Researcher: The site on this DUF35 domain-containing protein from Thermoproteaceae mixes exposed strand edges, hydrophobic patches and acidic side chains. A minibinder has to satisfy backbone hydrogen bonds and cover nonpolar surface without burying an unpaired charge.

The target sequence is MRRVKYFPEVMEIEAYVYTAGPVGTKWLEALESGRLTAAYCPKCGRLYMPPKMYCPHDFQEVTELREVAPLGVVETYTVIHRDFYGEPLKEPRVLAFIKFPGVEGGLIHYVKTDRPRVGMKVRPRWRADRRGLVTDIEYFEEA

The starting binder is GDFLIVPLEDYSPDALKAFIRDNFGWHFGGEFRITIRRLSDDVYFVLVRDVETGDEITMLVRLVRHHHH

Computed backbone of the complex, before any changes:
Amino acid sequence: MRRVKYFPEVMEIEAYVYTAGPVGTKWLEALESGRLTAAYCPKCGRLYMPPKMYCPHDFQEVTELREVAPLGVVETYTVIHRDFYGEPLKEPRVLAFIKFPGVEGGLIHYVKTDRPRVGMKVRPRWRADRRGLVTDIEYFEEA
Amino acid sequence: GDFLIVPLEDYSPDALKAFIRDNFGWHFGGEFRITIRRLSDDVYFVLVRDVETGDEITMLVRLVRHHHH
């Protein structure tokens, strides 16, 4: 393979089908009901979002969920001005990694704000027509 | 613009794809595709596309190393 230094590296295209599993299915059903939850390890008490079938700390099977207060904190973000192909977006979009206090992991999702910043507190704005996906949250907004 | 900061132990495209798969598999109801352009040693342009609907999410990602204190 030959490369010229001034071109971006070769793109990789991969296709995936995601299988939620039993605890993941319960987690998606909670989203469909407008509720945030996290998988709970009964041995160490750690909470995981998105859910994990096994606790990575204890290797114990995880089958239970606990409710998570719908108040997140922006850990990191990007402001997207153009699509992947370089065409300008009608308006910039904010994509953020949102963490929840006491929860391992978090969610990556859109934040509707003209003032994005690390440490910003956010709350979900739920769609009415929910399908059991993270996109049942239309966007997060400043709390 | 600003970058999404992704703390990975290495800067490989495979590690980034696994991170994206694990974090966006919950957003789509079916098959999705990840396309990655490496822009520098630690900066990537990422596209995630829902195969069925054609909906797309794009992001600029900067990788950083994990640090323990």

Modeller: Nothing here has been made or tested, so all structures and binding effects are computed predictions.

Researcher: The swap E31L would impair predicted recognition of the target. True?

Modeller: Not true; predicted recognition stays about steady. In a binder loop, Glu31 rests against the target's Ala15 and Val17, while leucine meets Ala15 and Tyr16. The position seems not to need its charge. The starting design remains the running best.

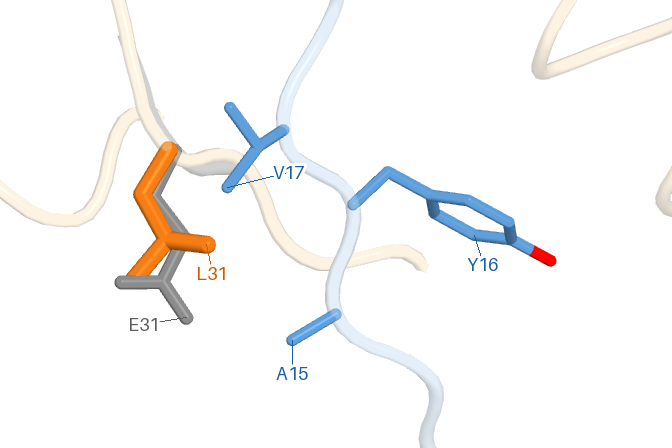
E31L beside target Ala15, Tyr16 and Val17, with the old side chain gray, the new one orange and target residues blue. Each close-up shows one of several predicted models, with close polar atoms joined by dashes; the text goes by what most predictions agree on, which may be fewer bonds.

Researcher: Is a mutant with D2P, F3Y and L60Y expected to keep, gain or lose binding?

Modeller: It is likely to gain, and becomes the running best. Near the binder's N-terminus, Pro2 keeps the backbone hydrogen bond to target Thr78 and adds contact with Tyr77. Phe3 only grazed the target, whereas Tyr3 pairs its backbone with Tyr77. On the binder's third strand, Tyr60 reaches target Ile80, where leucine merely brushed Thr78. A better-seated terminus may help, but the three swaps share the credit.

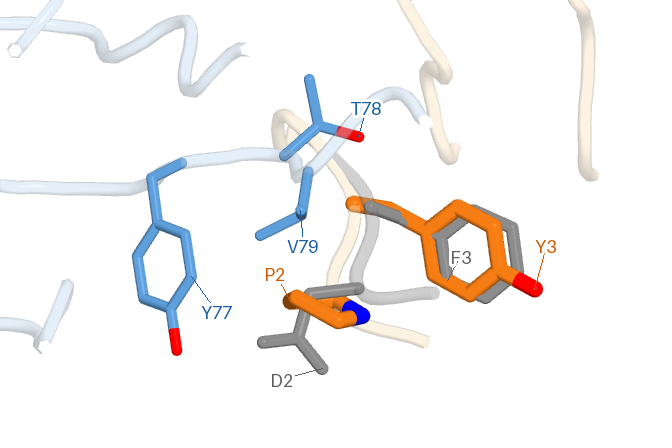
D2P and F3Y with target Tyr77, Thr78 and Val79.

Researcher: Determine whether predicted binding rises after N23Q and T58M.

Modeller: Yes, it rises, and both are carried forward. In the binder's helix, Gln23 keeps asparagine's contact with target Ile108 and adds a hydrogen bond to the Gly106 backbone. On the third strand, Met58 lies against target Asp83 and Phe84, with more contact than threonine managed. Extra reach plausibly helps at either position.

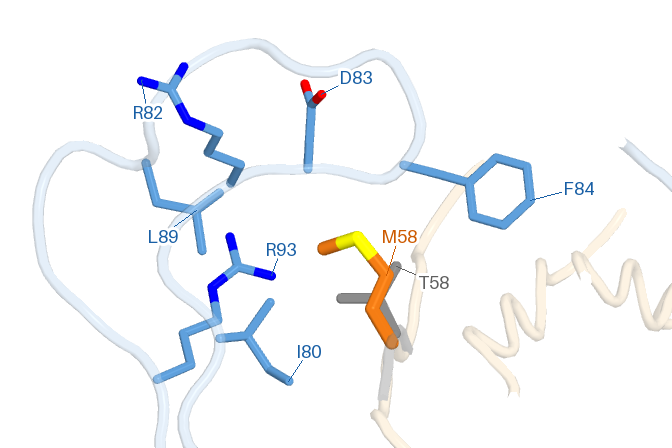
T58M among target Ile80, Asp83, Phe84 and neighbouring residues.

Researcher: Combining R21N, Q23M and E31L would impair modelled recognition. True?

Modeller: True, and severely, so the running best stands. Binder Asn21 loses arginine's contact with target Tyr16, and Met23 still touches Ile108 but cannot make the amide's bond to Gly106. Binder Leu31 shifts toward target Glu14 and Tyr16, while its neighbour Phe32 switches backbone partner from Tyr16 to Ala15. Since E31L alone was neutral earlier, the helix swaps are the likelier culprits.

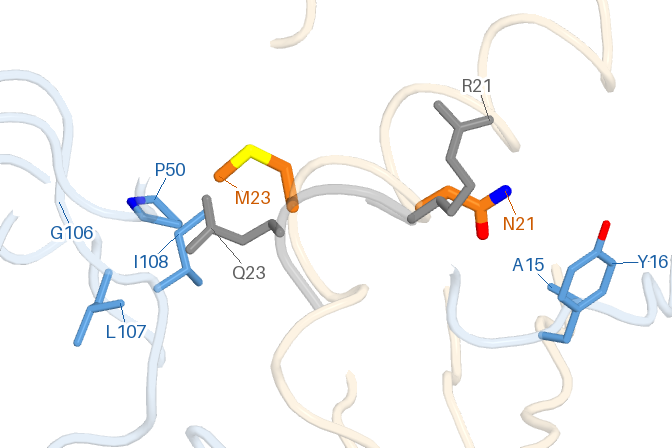
Q23M and R21N with target Ala15, Tyr16, Gly106 and Ile108.

Researcher: What is expected of R37K with R38A: binding kept, gained or lost?

Modeller: Likely kept, and neither swap is adopted. On the binder's first strand, Lys37 reproduces arginine's contact with target Phe84 and the hydrogen bond to its backbone. Arg38 hardly met target Glu9, and Ala38 forms a backbone bond there without evident benefit.

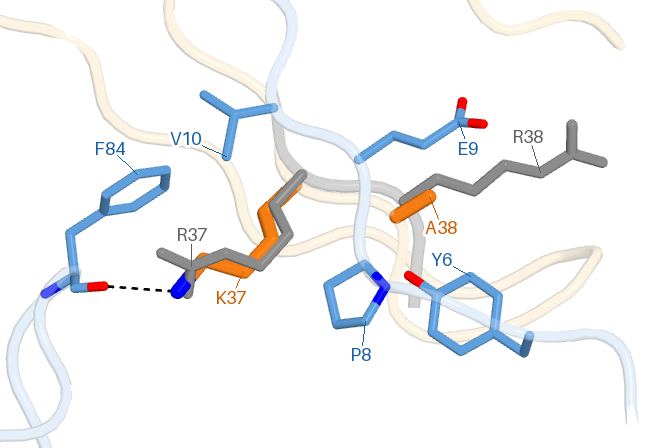
R37K and R38A near target Glu9, Val10 and Phe84.

Researcher: Does predicted binding rise after P2R and L4F?

Modeller: No, it falls sharply, and the mutant is dropped. Binder Arg2 keeps the backbone bond to target Thr78 but loses proline's contact with Tyr77. Binder Leu4 sat among target Tyr77, Thr78, Leu95, Ala96 and Phe97; phenylalanine leaves Tyr77 and Leu95 for Thr76 and Ile108. Binder Tyr3 also loses its backbone pairing, suggesting that the bulkier ring, the missing proline or both unseat the terminus.

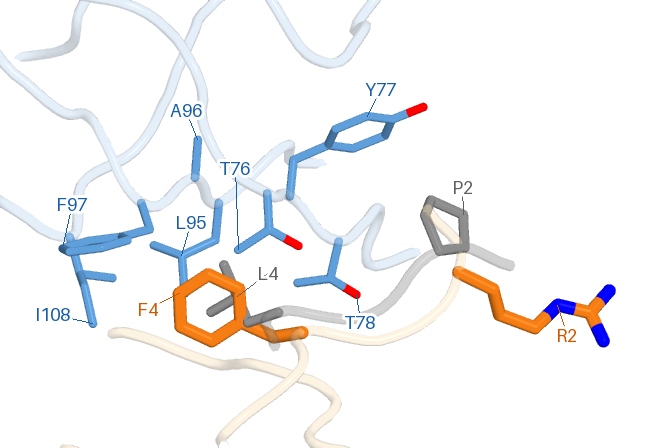
L4F and P2R with target Tyr77, Thr78, Leu95 and Phe97.

Researcher: W26I with D41N would impair predicted recognition. True?

Modeller: True, by a large margin, so neither is kept. From the binder's helix, Trp26 fills a pocket of target Tyr18, Ala20, Gly24, Trp27, Leu28, Pro50 and Pro51, and its backbone bonds to Val134. Isoleucine loses Ala20, Gly24, Pro50 and that bond. Binder position 41 has no lasting target contact in either form, so an underfilled pocket is the probable cause.

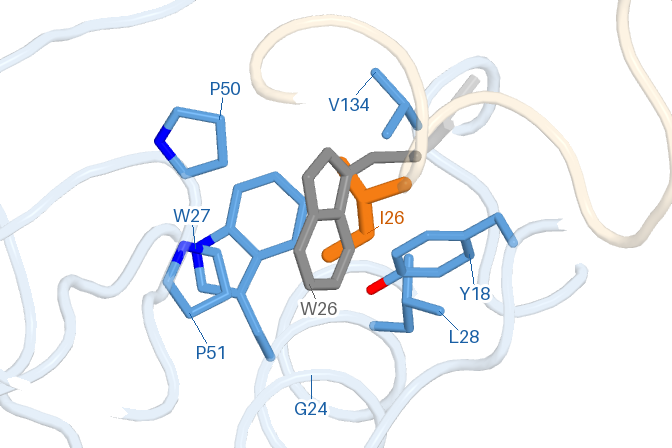
W26I with target Tyr18, Trp27, Leu28, Pro50 and Val134.

Researcher: Should the H27W mutant keep, gain or lose binding?

Modeller: It is predicted to gain, and becomes the running best. Binder His27, in the helix, touched target Val134 and Thr135 and hydrogen-bonded to Ile108 and Thr135. Tryptophan gives up those bonds, keeps both contacts and extends over target His109 and Tyr110. The broader ring apparently repays the lost polar interactions.

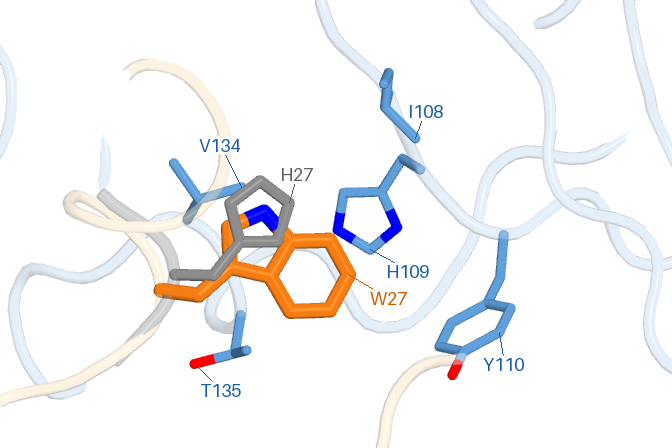
H27W with target His109, Tyr110, Val134 and Thr135.

Researcher: Determine whether modelled binding rises after P2D, W27H and Y60P.

Modeller: No, it falls steeply, and the running best holds. Binder His27 regains its hydrogen bonds but uncovers target His109 and Tyr110, undoing a favourable swap. Binder Asp2 loses target Tyr77, and Tyr3 loses its backbone pairing there. Binder Pro60 touches target Thr78 and Ile80, but proline lacks a backbone NH and may disturb its own strand.

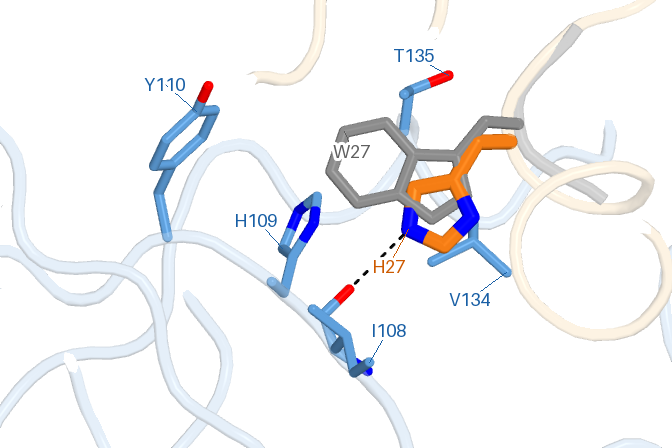
W27H with target Ile108, His109, Tyr110, Val134 and Thr135.

Researcher: G29P with I36L would impair predicted recognition. True?

Modeller: Not true; it is predicted to improve, and both swaps join the running best. Binder loop residue 29 only skims target Leu133, before and after. On the first strand, Leu36 keeps isoleucine's backbone bond to target Glu12 and loses the one to Met11. Elsewhere, binder Glu56 gains a hydrogen bond to target Tyr85. These contacts do not clearly explain the gain, though proline might stiffen the loop.

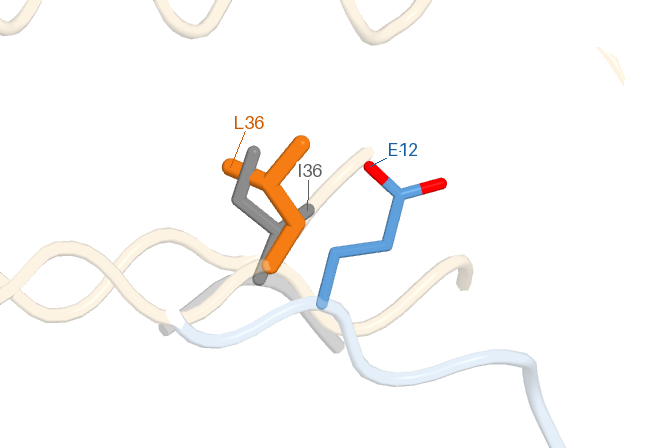
I36L beside target Glu12.

Researcher: Is binding expected to hold, grow or weaken with F19L and R37F?

Modeller: It is likely to weaken, so both are discarded. In the binder's helix, Phe19 lay against target Phe97 and Ile108, whereas leucine scarcely reaches Ile108. Binder Phe37 meets target Phe7, Val10 and Phe84, but gives up arginine's Glu9 contact and its bond to the Phe84 backbone. Either loss could outweigh the new nonpolar contacts.

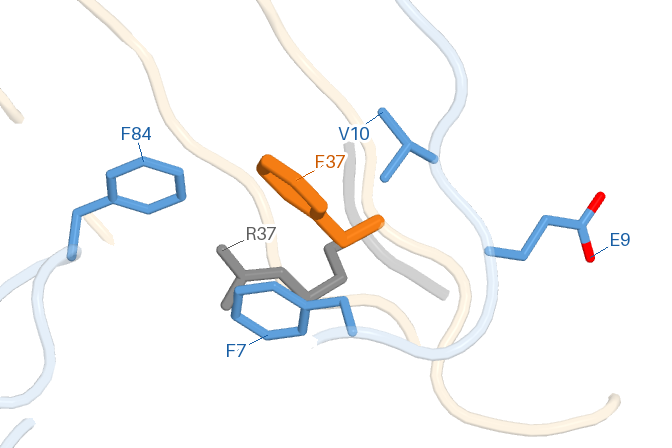
R37F with target Phe7, Glu9, Val10 and Phe84.

Researcher: Does D22E raise predicted binding?

Modeller: No, it stays about flat, and the swap is not kept. In the binder's helix, Asp22 only brushed target Tyr18 and Pro50, while the longer glutamate hydrogen-bonds to Tyr18. Such a bond may do little more than replace one with water.

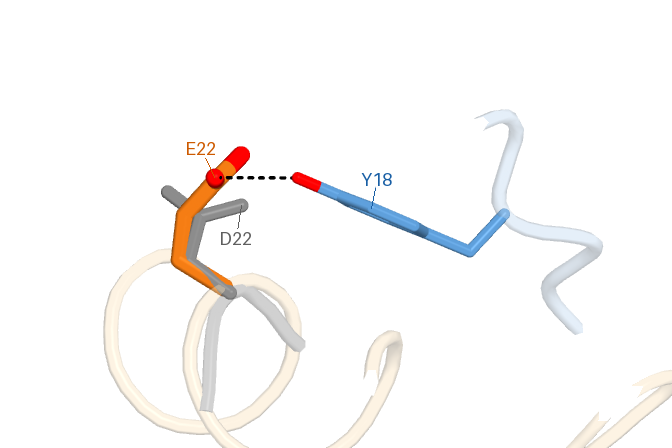
D22E beside target Tyr18.

Researcher: F32W with H69K would impair modelled recognition. True?

Modeller: Not true; it stays much the same, as does the running best. On the binder's first strand, Trp32 preserves phenylalanine's contact and backbone pairing with target Tyr16. At the binder's tail, Lys69 loses histidine's hydrogen bond to target Glu75. Neither the larger ring nor the tail contact appears to matter much.

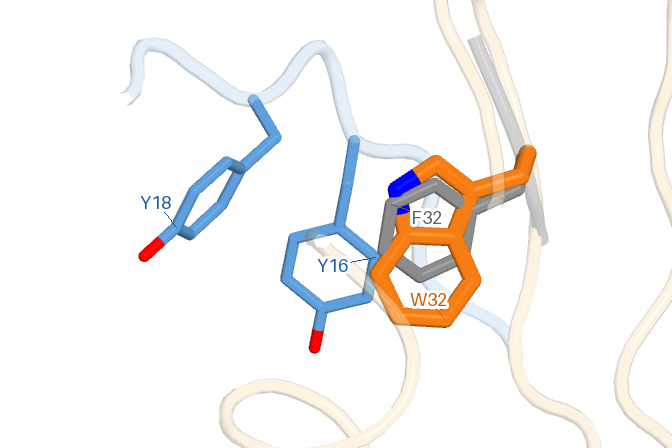
F32W with target Tyr16 and Tyr18.

Researcher: Would a mutant with L4A and L47R be expected to keep, gain or lose binding?

Modeller: It would likely lose a great deal, and is set aside. Binder Ala4 retains only target Thr78 from leucine's largely nonpolar cradle, and Tyr3 again loses its backbone pairing. On the binder's second strand, Arg47 keeps leucine's contact with target Phe84 and adds a hydrogen bond to Tyr85. The emptied cradle is the more obvious suspect, although the new charge could contribute.

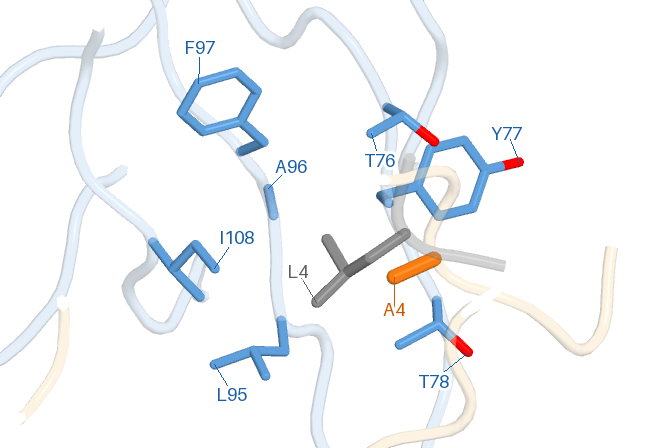
L4A with target Tyr77, Thr78, Leu95, Ala96, Phe97 and Ile108.

Researcher: Determine whether predicted binding rises after R21Y and Q23L.

Modeller: No, it drops heavily, and neither is adopted. Binder Tyr21 keeps target Tyr16, adds Tyr18 and bonds to the Val17 backbone. Binder Leu23 touches target Pro50 and Ile108 but forfeits glutamine's bonds to the Gly106 and Ile108 backbones. As with methionine, a nonpolar residue may leave those groups unsatisfied, though both mutants also replace Arg21.

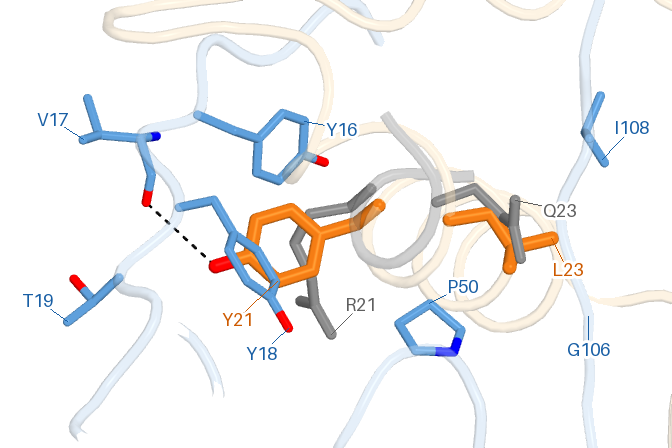
Q23L and R21Y with target Tyr16, Val17, Tyr18, Pro50, Gly106 and Ile108.

Researcher: W26F with M58F would impair predicted recognition. True?

Modeller: Not true; it is predicted to hold roughly level, leaving the running best in place. Binder Phe26 keeps all of tryptophan's pocket contacts and the backbone bond to target Val134. Binder Phe58 meets target Ile80, Asp83 and Phe84, just as methionine does. Set against the isoleucine mutant, this suggests the pocket wants a flat aromatic ring, not necessarily an indole.

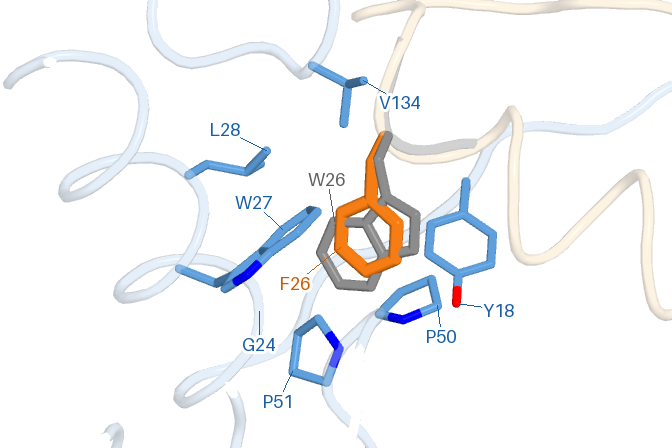
W26F with target Tyr18, Trp27, Leu28, Pro50 and Val134.

Researcher: With P2N and F19N, is binding expected to be kept, gained or lost?

Modeller: Likely lost, by a wide margin, so both are dropped. Binder Asn2 keeps the backbone bond to target Thr78 but loses Tyr77. Binder Asn19 abandons target Phe97 and Ile108, and the binder's Val6 and Pro7 also leave Phe97, as they do in the F19L mutant. Phe19 may help organize that hydrophobic cluster, though it is never swapped alone.

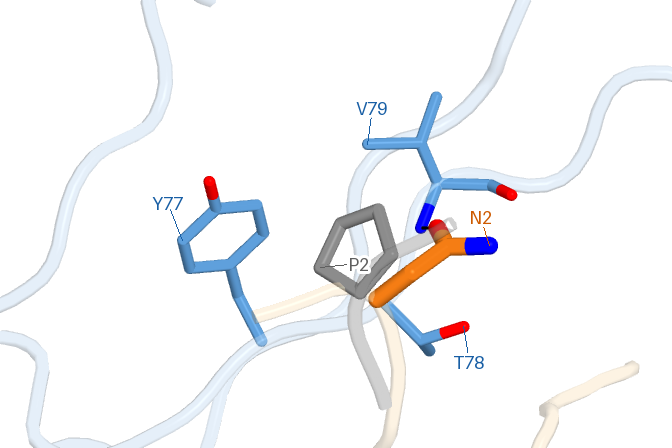
P2N with target Tyr77, Thr78 and Val79.

Researcher: Which design is best overall?

Modeller: The one carrying D2P, F3Y, N23Q, H27W, G29P, I36L, T58M and L60Y. It is predicted to bind far better than the start, with a confidently modelled interface.

Its sequence is GPYLIVPLEDYSPDALKAFIRDQFGWWFPGEFRITLRRLSDDVYFVLVRDVETGDEIMMYVRLVRHHHH

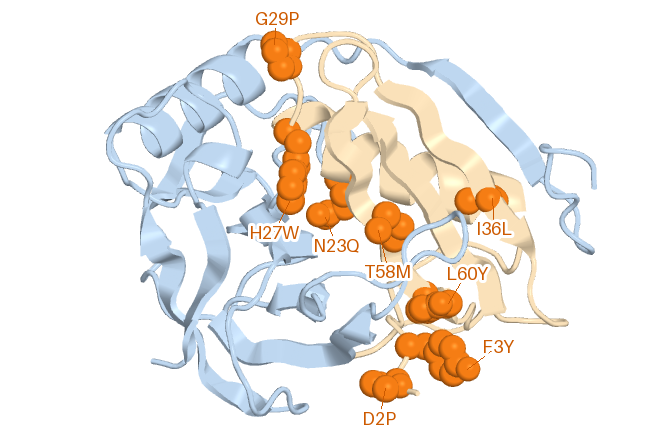
The final complex, with the target pale blue, the binder pale orange and side chains that differ from the start as orange spheres.

Researcher: What does this target want from a binder?

Modeller: The predictions favour an aromatic ring at binder position 26, in the pocket around target Tyr18, Leu28 and Pro50, and tryptophan at 27, across target His109 and Tyr110. They favour leucine at binder position 4 and phenylalanine at 19 around target Phe97, and glutamine at 23 facing the target's Gly106 and Ile108 backbone. Binder Pro2 and Tyr3 follow the target's Tyr77 strand, while binder residues 32 to 36 pair with the target's edge from Glu12 to Tyr16. Near target Phe84, binder position 58 accepts methionine or phenylalanine, and 37 arginine or lysine.

The predictions disfavour shrinking the anchors at 4, 19 and 26, enlarging Leu4, replacing Pro2 or Arg21, and making 23 nonpolar, though each of these lessons comes from combined swaps. Extra contacts alone are not enough: the favoured designs fill the hydrophobic hollows while keeping the target's backbone paired.